Side-chain changes in an antibody Fv modelled against a UTRA domain

The target is a UTRA domain-containing protein from Streptomycetaceae: MSINVTLAKESFTCGVPTEHESKTLKIGSAVPVIRYTRRHVAEDGRIVEVAFPIVRRGDTTVVEFDIPLD

The starting antibody Fv, with each chain numbered sequentially, is: VH: EVQLQESGPSLVKPSQTLSLTCSVTGDSITSGYWNWIRKFPGNKLEYMGYIDKSGGTLYNPSLKSRISITRDTSKNQYYLQLNSVTTEDTATYYCARINPGEDESYWGQGTTLTVSS VL: DVLMTQTPLSLPVSLGDQASISCRSSQSFIDSNGDPLFEWYLQKPGQSPKLLIYKGSNRASGVPDRFSGSGSGTDFTLKISRVEAEDLGVYYCFQFGISSWTFGAGTKLELK

In silico complex, binder last:
């Protein structure tokens, strides 16, 4: 019996980088990061999966959405 | 060992829908990330999208109006549909298991699909 | 949108040469442990692509130690210390991203 995933929730959280994140991204310690996660929600509302987190520099991050009209 | 095999037609006419099947053995498609990638003439690879272990999808934005990736967990198969094809969709299509951070990936042998009138 | 730029696009070599392939990404992505979400693949003639390097610098299972990956941020390099005939083919960089995952255009390693 399969779990029906009906919704993907995407989350972007701004934060201060760790020292390791700063060095690996090659950003200064004052440059914020964006932490992205994606969660899958079943038909009954339970979170059934959390996709791997991704971190990138936040000062150049632009998030765009295409919202269909009609 | 995980094995993937593509199947489907080798020729599709412009404006039709391309449909391919990936048959998976050696692992359940409810585990990991199950991907479609294509290689154009001239060796350019294009990542197309995935279906993950819970059935959620992510699509390349350049294809998102035309692509659909689905699965049948009882058959351990996942599928690619690409609508409204043109000759620019002529490519070798691969199914693959690619998991972020994992030290192995598994690919099908590829199937060449030609879009021609 | 992520742009992956590989240089060179063609790399003629003699067997035994050292080879170096560069990839520059327009954006940098890391995982929650701080490791680059960056990989290298090789496609030999007549074969499917195979993973060579994951997390920017880790050799995949079964990959000989003459292959090494380095780099961080947006700049990554693959080096082959002594090219063997089995190393010929097309090399691709690859990055896991938020909106999509992306391959570079490829570098063909071929005999002079």
């Amino acid at each position: 019996m399969s779990i029906n995933v009906t919704l993907a929730k995407e989350s972007f959280t701004c934060g201060v980088p760790t020292e390791h994140e700063s060095k690996t991204l090659k950003i200064g310690s004052a440059v914020p990061v964006i932490r992205y996660t994606r969660r899958h929600v079943a038909e009954d509302g339970r979170i059934v999966e959390v996709a791997f987190p991704i971190v990138r520099r936040g000062d150049t991050t632009v998030v765009e959405f295409d919202i269909p009209l009609d | 060992e995980v094995q993937l095999q593509e199947s489907g037609p080798s020729l599709v006419k412009p404006s039709q829908t391309l449909s391919l099947t990936c048959s998976v053995t050696g692992d359940s498609i409810t585990s990991g990330y199950w991907n479609w990638i294509r290689k154009f003439p001239g060796n350019k690879l294009e990542y197309m999208g995935y279906i993950d272990k819970s059935g959620g999808t992510l699509y390349n934005p350049s294809l998102k109006s035309r692509i659909s990736i689905t699965r049948d967990t009882s058959k351990n198969q996942y599928y690619l549909q690409l609508n409204s094809v043109t000759t620019e969709d002529t490519a070798t299509y691969y199914c693959a298991r690619i998991n972020p951070g994992e030290d192995e990936s598994y690919w099908g042998q590829g199937t060449t699909l030609t879009v021609s009138s | 949108d992520v742009l992956m730029t590989q240089t060179p696009l063609s790399l003629p070599v003699s067997l035994g040469d050292q080879a170096s392939i560069s990839c520059r990404s327009s954006q940098s992505f890391i995982d929650s442990n701080g490791d680059p979400l960056f990989e290298w693949y090789l496609q030999k003639p007549g074969q499917s692509p195979k993973l060579l390097i994951y997390k920017g610098s880790n050799r995949a299972s079964g990959v000989p130690d003459r292959f090494s990956g380095s780099g961080s941020g947006t700049d990554f390099t693959l080096k082959i210390s002594r090219v063997e005939a089995e190393d010929l083919g097309v090399y691709y960089c690859f990055q896991f991203g938020i909106s999509s995952w992306t391959f570079g255009a490829g570098t063909k390693l071929e005999l002079k």

No experiment stands behind the structures or binding outcomes described here; all are computed predictions.

The first variant changes VL serine 28 to alanine. The predicted outcome is better binding, and the variant becomes the template for further changes. In this CDR-L1 position, either side chain only grazes the target's Leu25, Val55 and Arg56. Elsewhere, VH Asp52 comes close to the target's like-charged Glu49, so the contacts do not explain the gain.

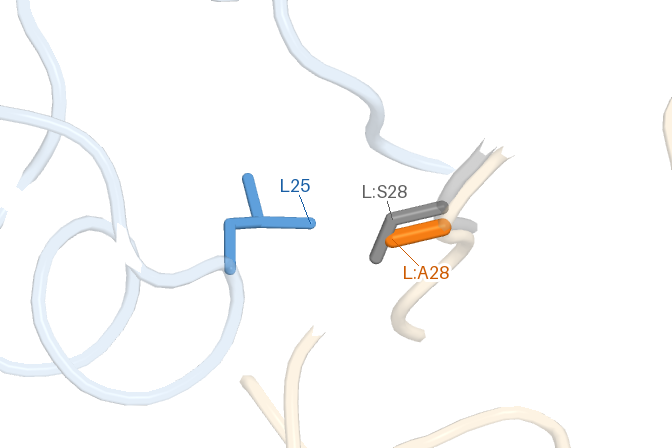
VL serine 28 to alanine beside Leu25, with the old side chain gray, the new one orange and target residues blue. These views use one predicted model apiece and draw its polar contacts as dashes; the description keeps to bonds found in a majority of the models.

Between the template and a variant changing VL serine 32 to asparagine, the better predicted binder is the template. The serine rests against the target's Pro53. With the larger amide, the Fv has no reliable modelled placement, leaving the cause uncertain.

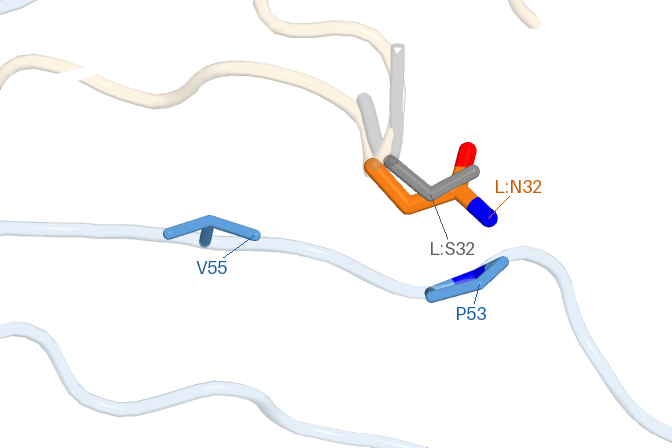
VL serine 32 to asparagine, with target Pro53 and Val55.

Changing VL serine 32 to valine and VL isoleucine 98 to tryptophan appears to impair modelled binding. The isoleucine, in CDR-L3, fits against the target's Tyr36, Ile54 and Arg56, where an indole may be too bulky. The complex cannot be modelled with confidence, however, and either change could be responsible.

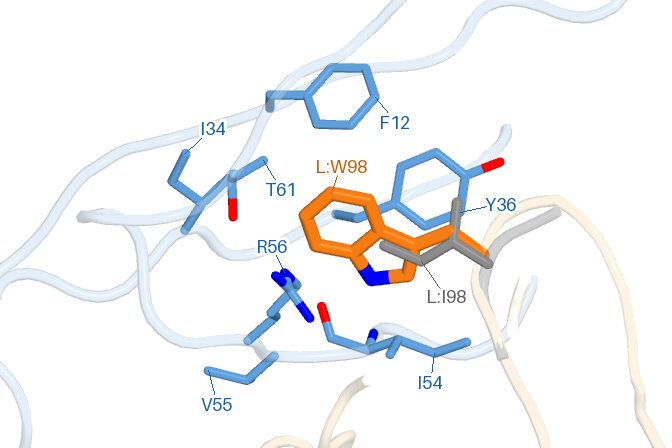
VL isoleucine 98 to tryptophan, with target Phe12, Tyr36, Ile54 and Arg56.

VL serine 32 is next changed to proline, and predicted binding declines. Proline removes a backbone NH and restricts the loop, which might disturb its approach to the target's Pro53, but the modelled arrangement is too uncertain to show this.

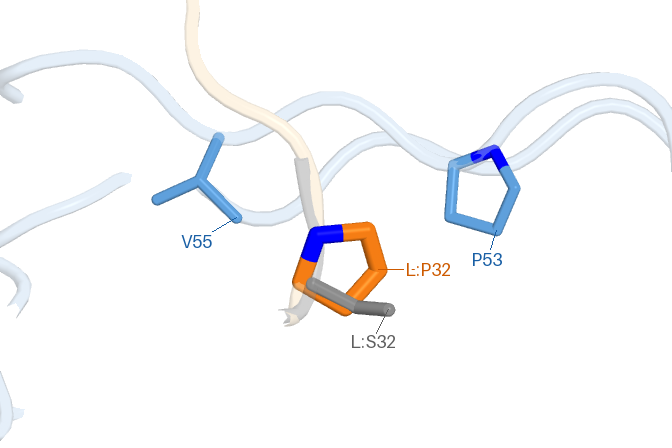
VL serine 32 to proline, with target Pro53 and Val55.

Compared with a variant changing VH leucine 58 to glutamate, the template is expected to bind better. The leucine, in CDR-H2, only brushes the target's Arg38. An acid might seem a natural partner for that arginine, yet no dependable binding geometry emerges.

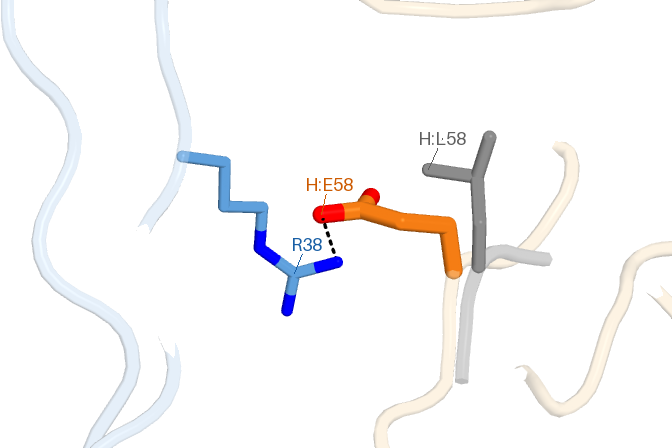
VH leucine 58 to glutamate, with target Arg38.

Changing VH tyrosine 33 to phenylalanine and VL phenylalanine 96 to tyrosine weakens predicted binding. Both rings still lie against the target's Phe52, but VH position 33, in CDR-H1, loses its hydrogen bond to that residue's backbone. The hydroxyl added in CDR-L3 makes no replacement bond, and either change may contribute.

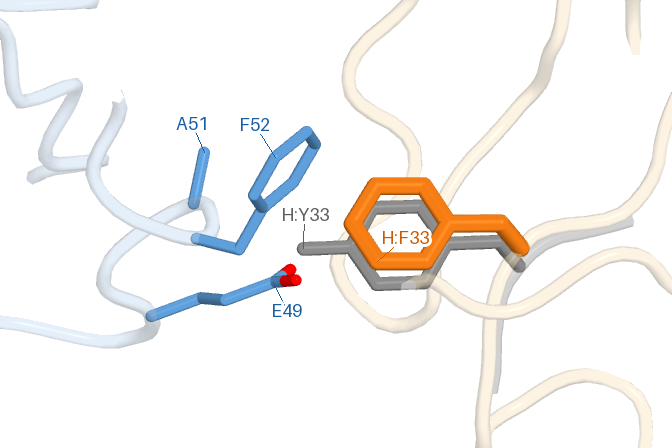
VH tyrosine 33 to phenylalanine, with target Glu49, Ala51 and Phe52.

The next variant changes VH glycine 56 to isoleucine and VL phenylalanine 29 to tyrosine. Predicted binding improves, and both changes enter the template. Where glycine hardly reached the target's His40, isoleucine nestles against Ala8, Arg38 and His40, plausibly filling vacant space on these strands. VH Asp52 now forms a salt bridge with Arg38 and escapes the like charge of Glu49. The VL ring keeps its contacts with the target's Ile54 and Arg56, although VL Gln27 loses its hydrogen bond to Arg56.

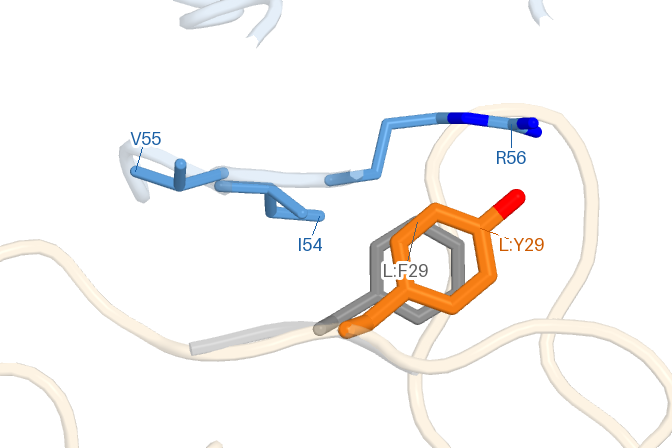
VL phenylalanine 29 to tyrosine, with target Ile54, Val55 and Arg56.

Of the template and a variant changing VH lysine 53 to asparagine and VL proline 36 to leucine, the better predicted binder is the variant, which is carried forward. A salt bridge to the target's Glu49 gives way to a hydrogen bond. The leucine reaches Thr24 on the target's helix, where proline had no steady contact, and VL Tyr29 gains a hydrogen bond to Arg56. These gains may outweigh the lost charge pair and several lost contacts elsewhere.

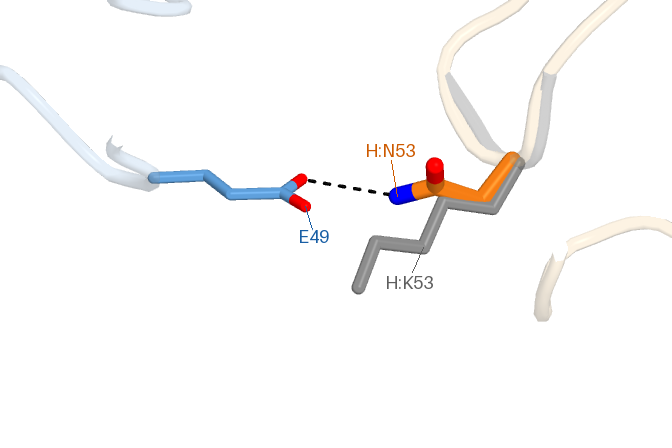
VH lysine 53 to asparagine, with target Glu49.

Changing VL tyrosine 29 to tryptophan and VL glycine 97 to serine appears to impair modelled binding severely. Tryptophan keeps contact with the target's Ile54 and Arg56 and adds Val55, but loses the hydrogen bond to Arg56. Serine, like glycine, only skims Phe52 and Ile54. Crowding by the indole or lost backbone freedom in CDR-L3 could account for the drop.

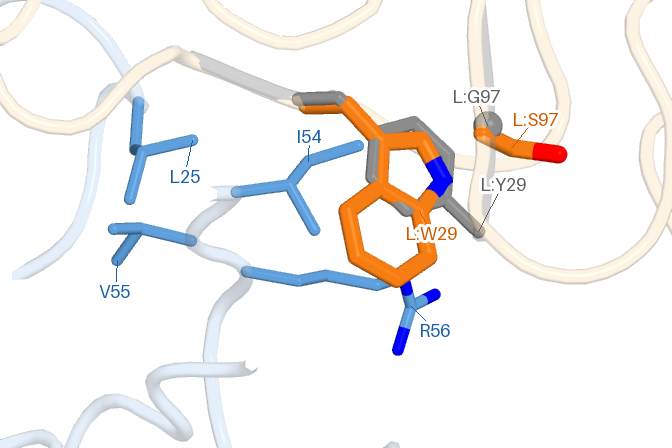
VL tyrosine 29 to tryptophan and glycine 97 to serine, with target Ile54, Val55 and Arg56.

VH glycine 101 is changed to asparagine and VL glutamine 27 to glutamate. The computed outcome is an improvement, and the template takes both. Glutamate retains glutamine's reach and contact with the target's Arg56 while adding a salt bridge, although VL Tyr29 loses its hydrogen bond there. VH position 101, in CDR-H3, has no stable target contact before or after, but VH Pro100 and VL Phe96 settle against Phe52. The charge pair is a plausible contributor, though neither change is tested alone.

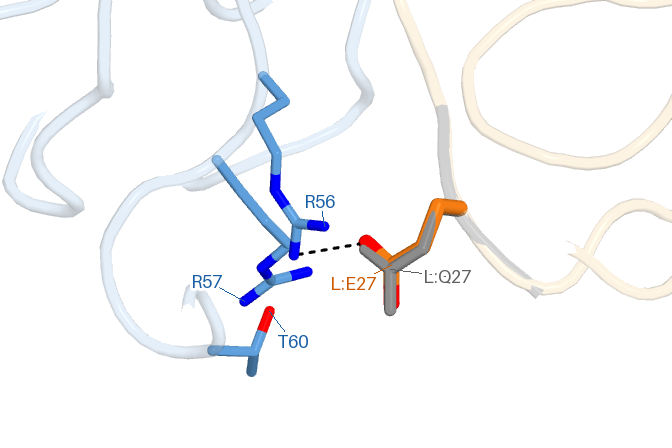
VL glutamine 27 to glutamate, with target Arg56, Arg57 and Thr60.

Against a variant changing VL aspartate 31 to glutamate and VL phenylalanine 96 to leucine, the template is by far the better predicted binder. The longer acid still makes only glancing contacts around the target's Pro53 and Val55. Leucine still meets Phe52 but cannot offer an aromatic face. CDR-L1 also seems to shift: VL Ser32 gains a backbone hydrogen bond to Pro53, VL Gly34 loses one to His20, and VL Glu27 no longer lies closely along Arg56.

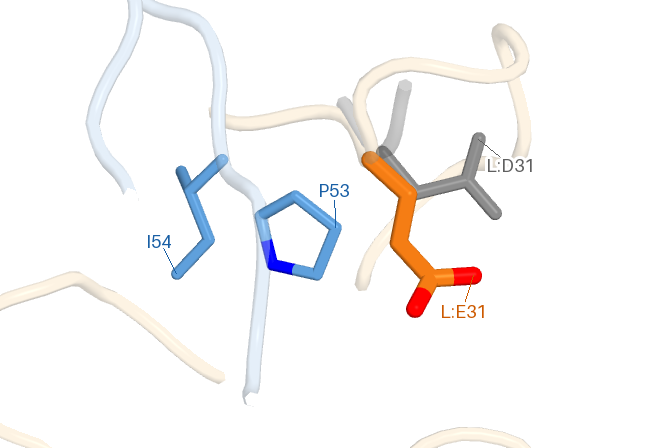
VL aspartate 31 to glutamate, with target Pro53 and Ile54.

Changing VL tyrosine 29 to phenylalanine and VL serine 32 to asparagine has little effect on predicted binding, and the template stays. Both positions keep their target contacts, the ring with Ile54 and Arg56 and the asparagine with Pro53, while VL Phe96 slips off Phe52. Asparagine was unfavorable earlier, so its effect seems to depend on the rest of the binder.

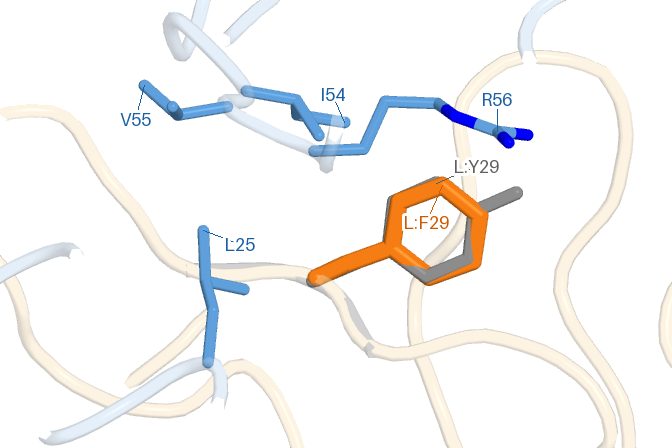
VL tyrosine 29 to phenylalanine, with target Ile54, Val55 and Arg56.

VH tyrosine 50 is changed to glutamine and VL glutamate 27 to aspartate, and predicted binding declines. Glutamine loses the tyrosine's hydrogen bond to the target's Arg38, and VH Ile56 also loses contact with that arginine. Aspartate keeps the salt bridge to Arg56 but not the close fit along it. Both replacements are shorter, which suggests that reach matters at one or both sites.

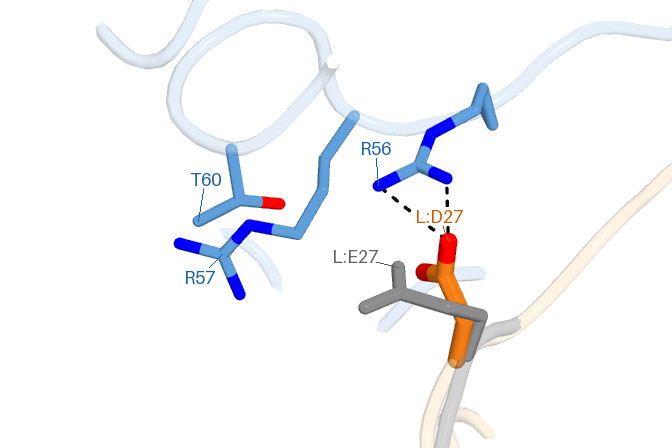
VL glutamate 27 to aspartate, with target Arg56, Arg57 and Thr60.

Between the template and a variant changing VH tyrosine 33 to methionine and VH asparagine 53 to valine, the predictions strongly favor the template. Methionine keeps only a faint contact with the target's Arg38, losing those with Ala51 and Phe52. Valine cannot replace asparagine's hydrogen bond to Glu49. VH Ile56, VL Glu27 and VL Phe96 also lose close contacts, suggesting a wider loosening.

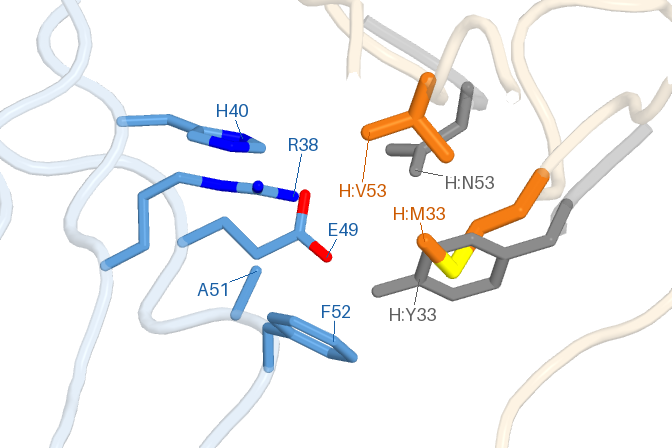
VH tyrosine 33 to methionine and asparagine 53 to valine, with target Arg38, Glu49 and Phe52.

Changing VH tyrosine 50 to glutamate and VL alanine 28 to serine appears to impair modelled binding greatly. Despite its complementary charge, glutamate fails to engage the target's Arg38. As with glutamine, both the tyrosine's hydrogen bond and the VH Ile56 contact with Arg38 vanish. Serine leaves the light contacts at VL position 28 unchanged but reverses an earlier favorable change, and may add to the loss.

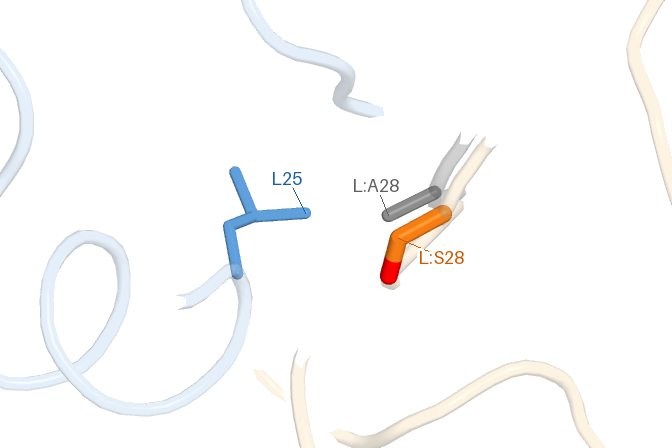
VL alanine 28 to serine, with target Leu25.

VH tyrosine 33 is changed to asparagine and VL glycine 34 to aspartate. The predicted outcome is a large decline. Asparagine loses the tyrosine's slight contacts with the target's Arg38, Ala51 and Phe52. Aspartate touches His20 but lacks glycine's backbone hydrogen bond to it, and brings a negative charge near Glu21, where repulsion is likely.

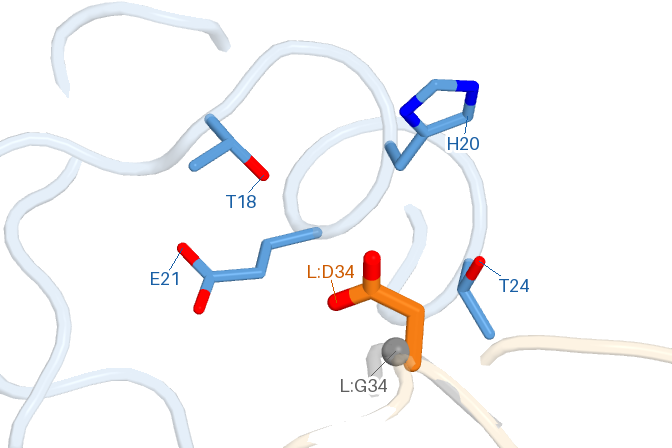
VL glycine 34 to aspartate, with target His20, Glu21 and Thr24.

Compared with a variant changing VL isoleucine 30 to histidine and VL serine 32 to leucine, the template is expected to bind much better. The isoleucine sits against the target's Glu21, Thr24, Leu25 and Val55, and its backbone hydrogen-bonds to that of Val55. A polar ring may suit this niche poorly, and leucine may crowd Pro53, but the variant has no trustworthy modelled placement to confirm either idea.

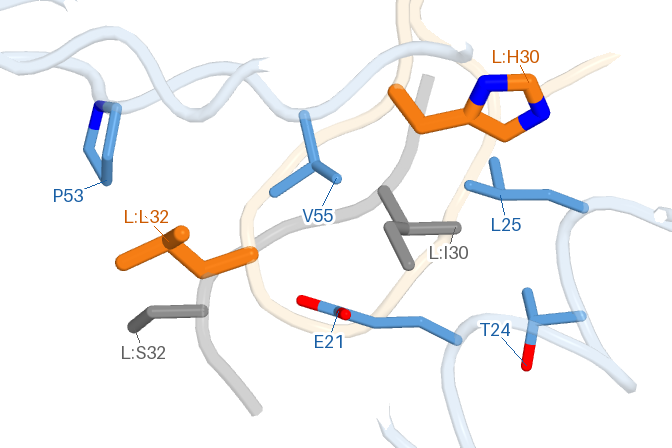
VL isoleucine 30 to histidine and serine 32 to leucine, with target Glu21, Thr24, Leu25, Pro53 and Val55.

Changing VH aspartate 52 to lysine and VL aspartate 31 to tyrosine sharply weakens predicted binding. Lysine puts a positive charge in place of the salt-bridge partner of the target's Arg38, while tyrosine adds bulk where aspartate just touched Pro53 and Val55. Repulsion and crowding are both plausible, but the modelled complex is too uncertain to distinguish them.

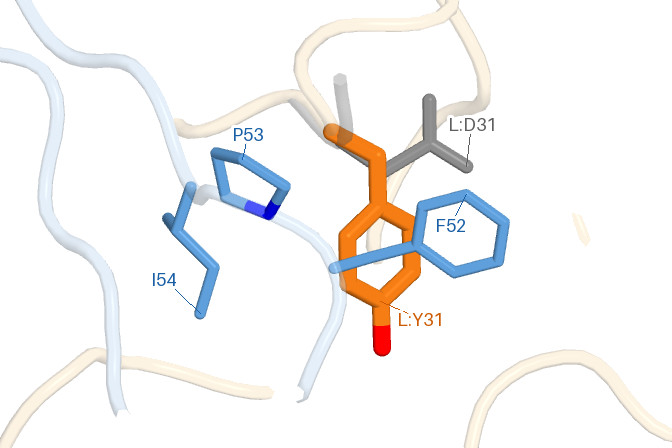
VL aspartate 31 to tyrosine, with target Phe52, Pro53 and Ile54.

The best design is the last template, which has a confidently modelled interface and is predicted to bind far better than the starting Fv. Its new residues are VH Asn53, Ile56 and Asn101, and VL Glu27, Ala28, Tyr29 and Leu36.

Its sequence is: VH: EVQLQESGPSLVKPSQTLSLTCSVTGDSITSGYWNWIRKFPGNKLEYMGYIDNSGITLYNPSLKSRISITRDTSKNQYYLQLNSVTTEDTATYYCARINPNEDESYWGQGTTLTVSS VL: DVLMTQTPLSLPVSLGDQASISCRSSEAYIDSNGDLLFEWYLQKPGQSPKLLIYKGSNRASGVPDRFSGSGSGTDFTLKISRVEAEDLGVYYCFQFGISSWTFGAGTKLELK

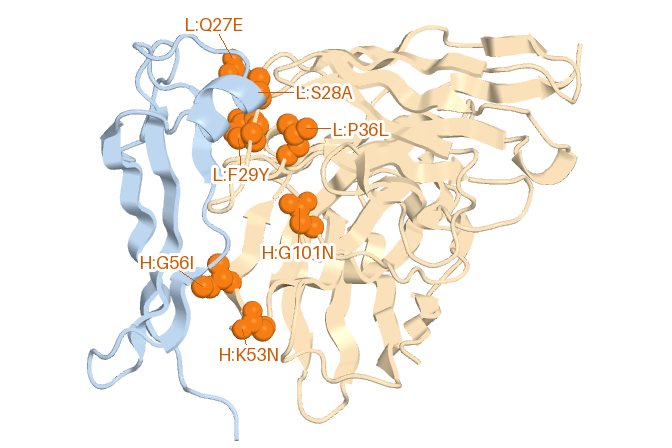
The final complex, with the target pale blue, the binder pale orange and side chains that differ from the start shown as orange spheres.

The predictions favor a binder that meets the target's two interface arginines with both charge and close fit. Arg38 takes a salt bridge from VH Asp52, a hydrogen bond from VH Tyr50 and nonpolar contact from VH Ile56, with VH Asn53 and Ser54 hydrogen-bonding to nearby Glu49 and His40. Arg56 takes glutamate at VL position 27, tyrosine or perhaps phenylalanine at 29, and isoleucine at 98. VL Ile30 bridges the target's helix and Val55, VL Leu36 covers Thr24, and VH Pro100 and VL Phe96 meet Phe52. The favored designs also keep VH Tyr33 and small residues at VL positions 28, 32 and 34.

The predictions disfavor glutamate at VH position 58 and proline at VL position 32. They also caution against tryptophan beside the target's Ile54, an added acid near Glu21, a positive charge facing Arg38, and shorter replacements for VH Tyr33 and Tyr50, although these warnings rest on paired changes whose separate effects are unknown.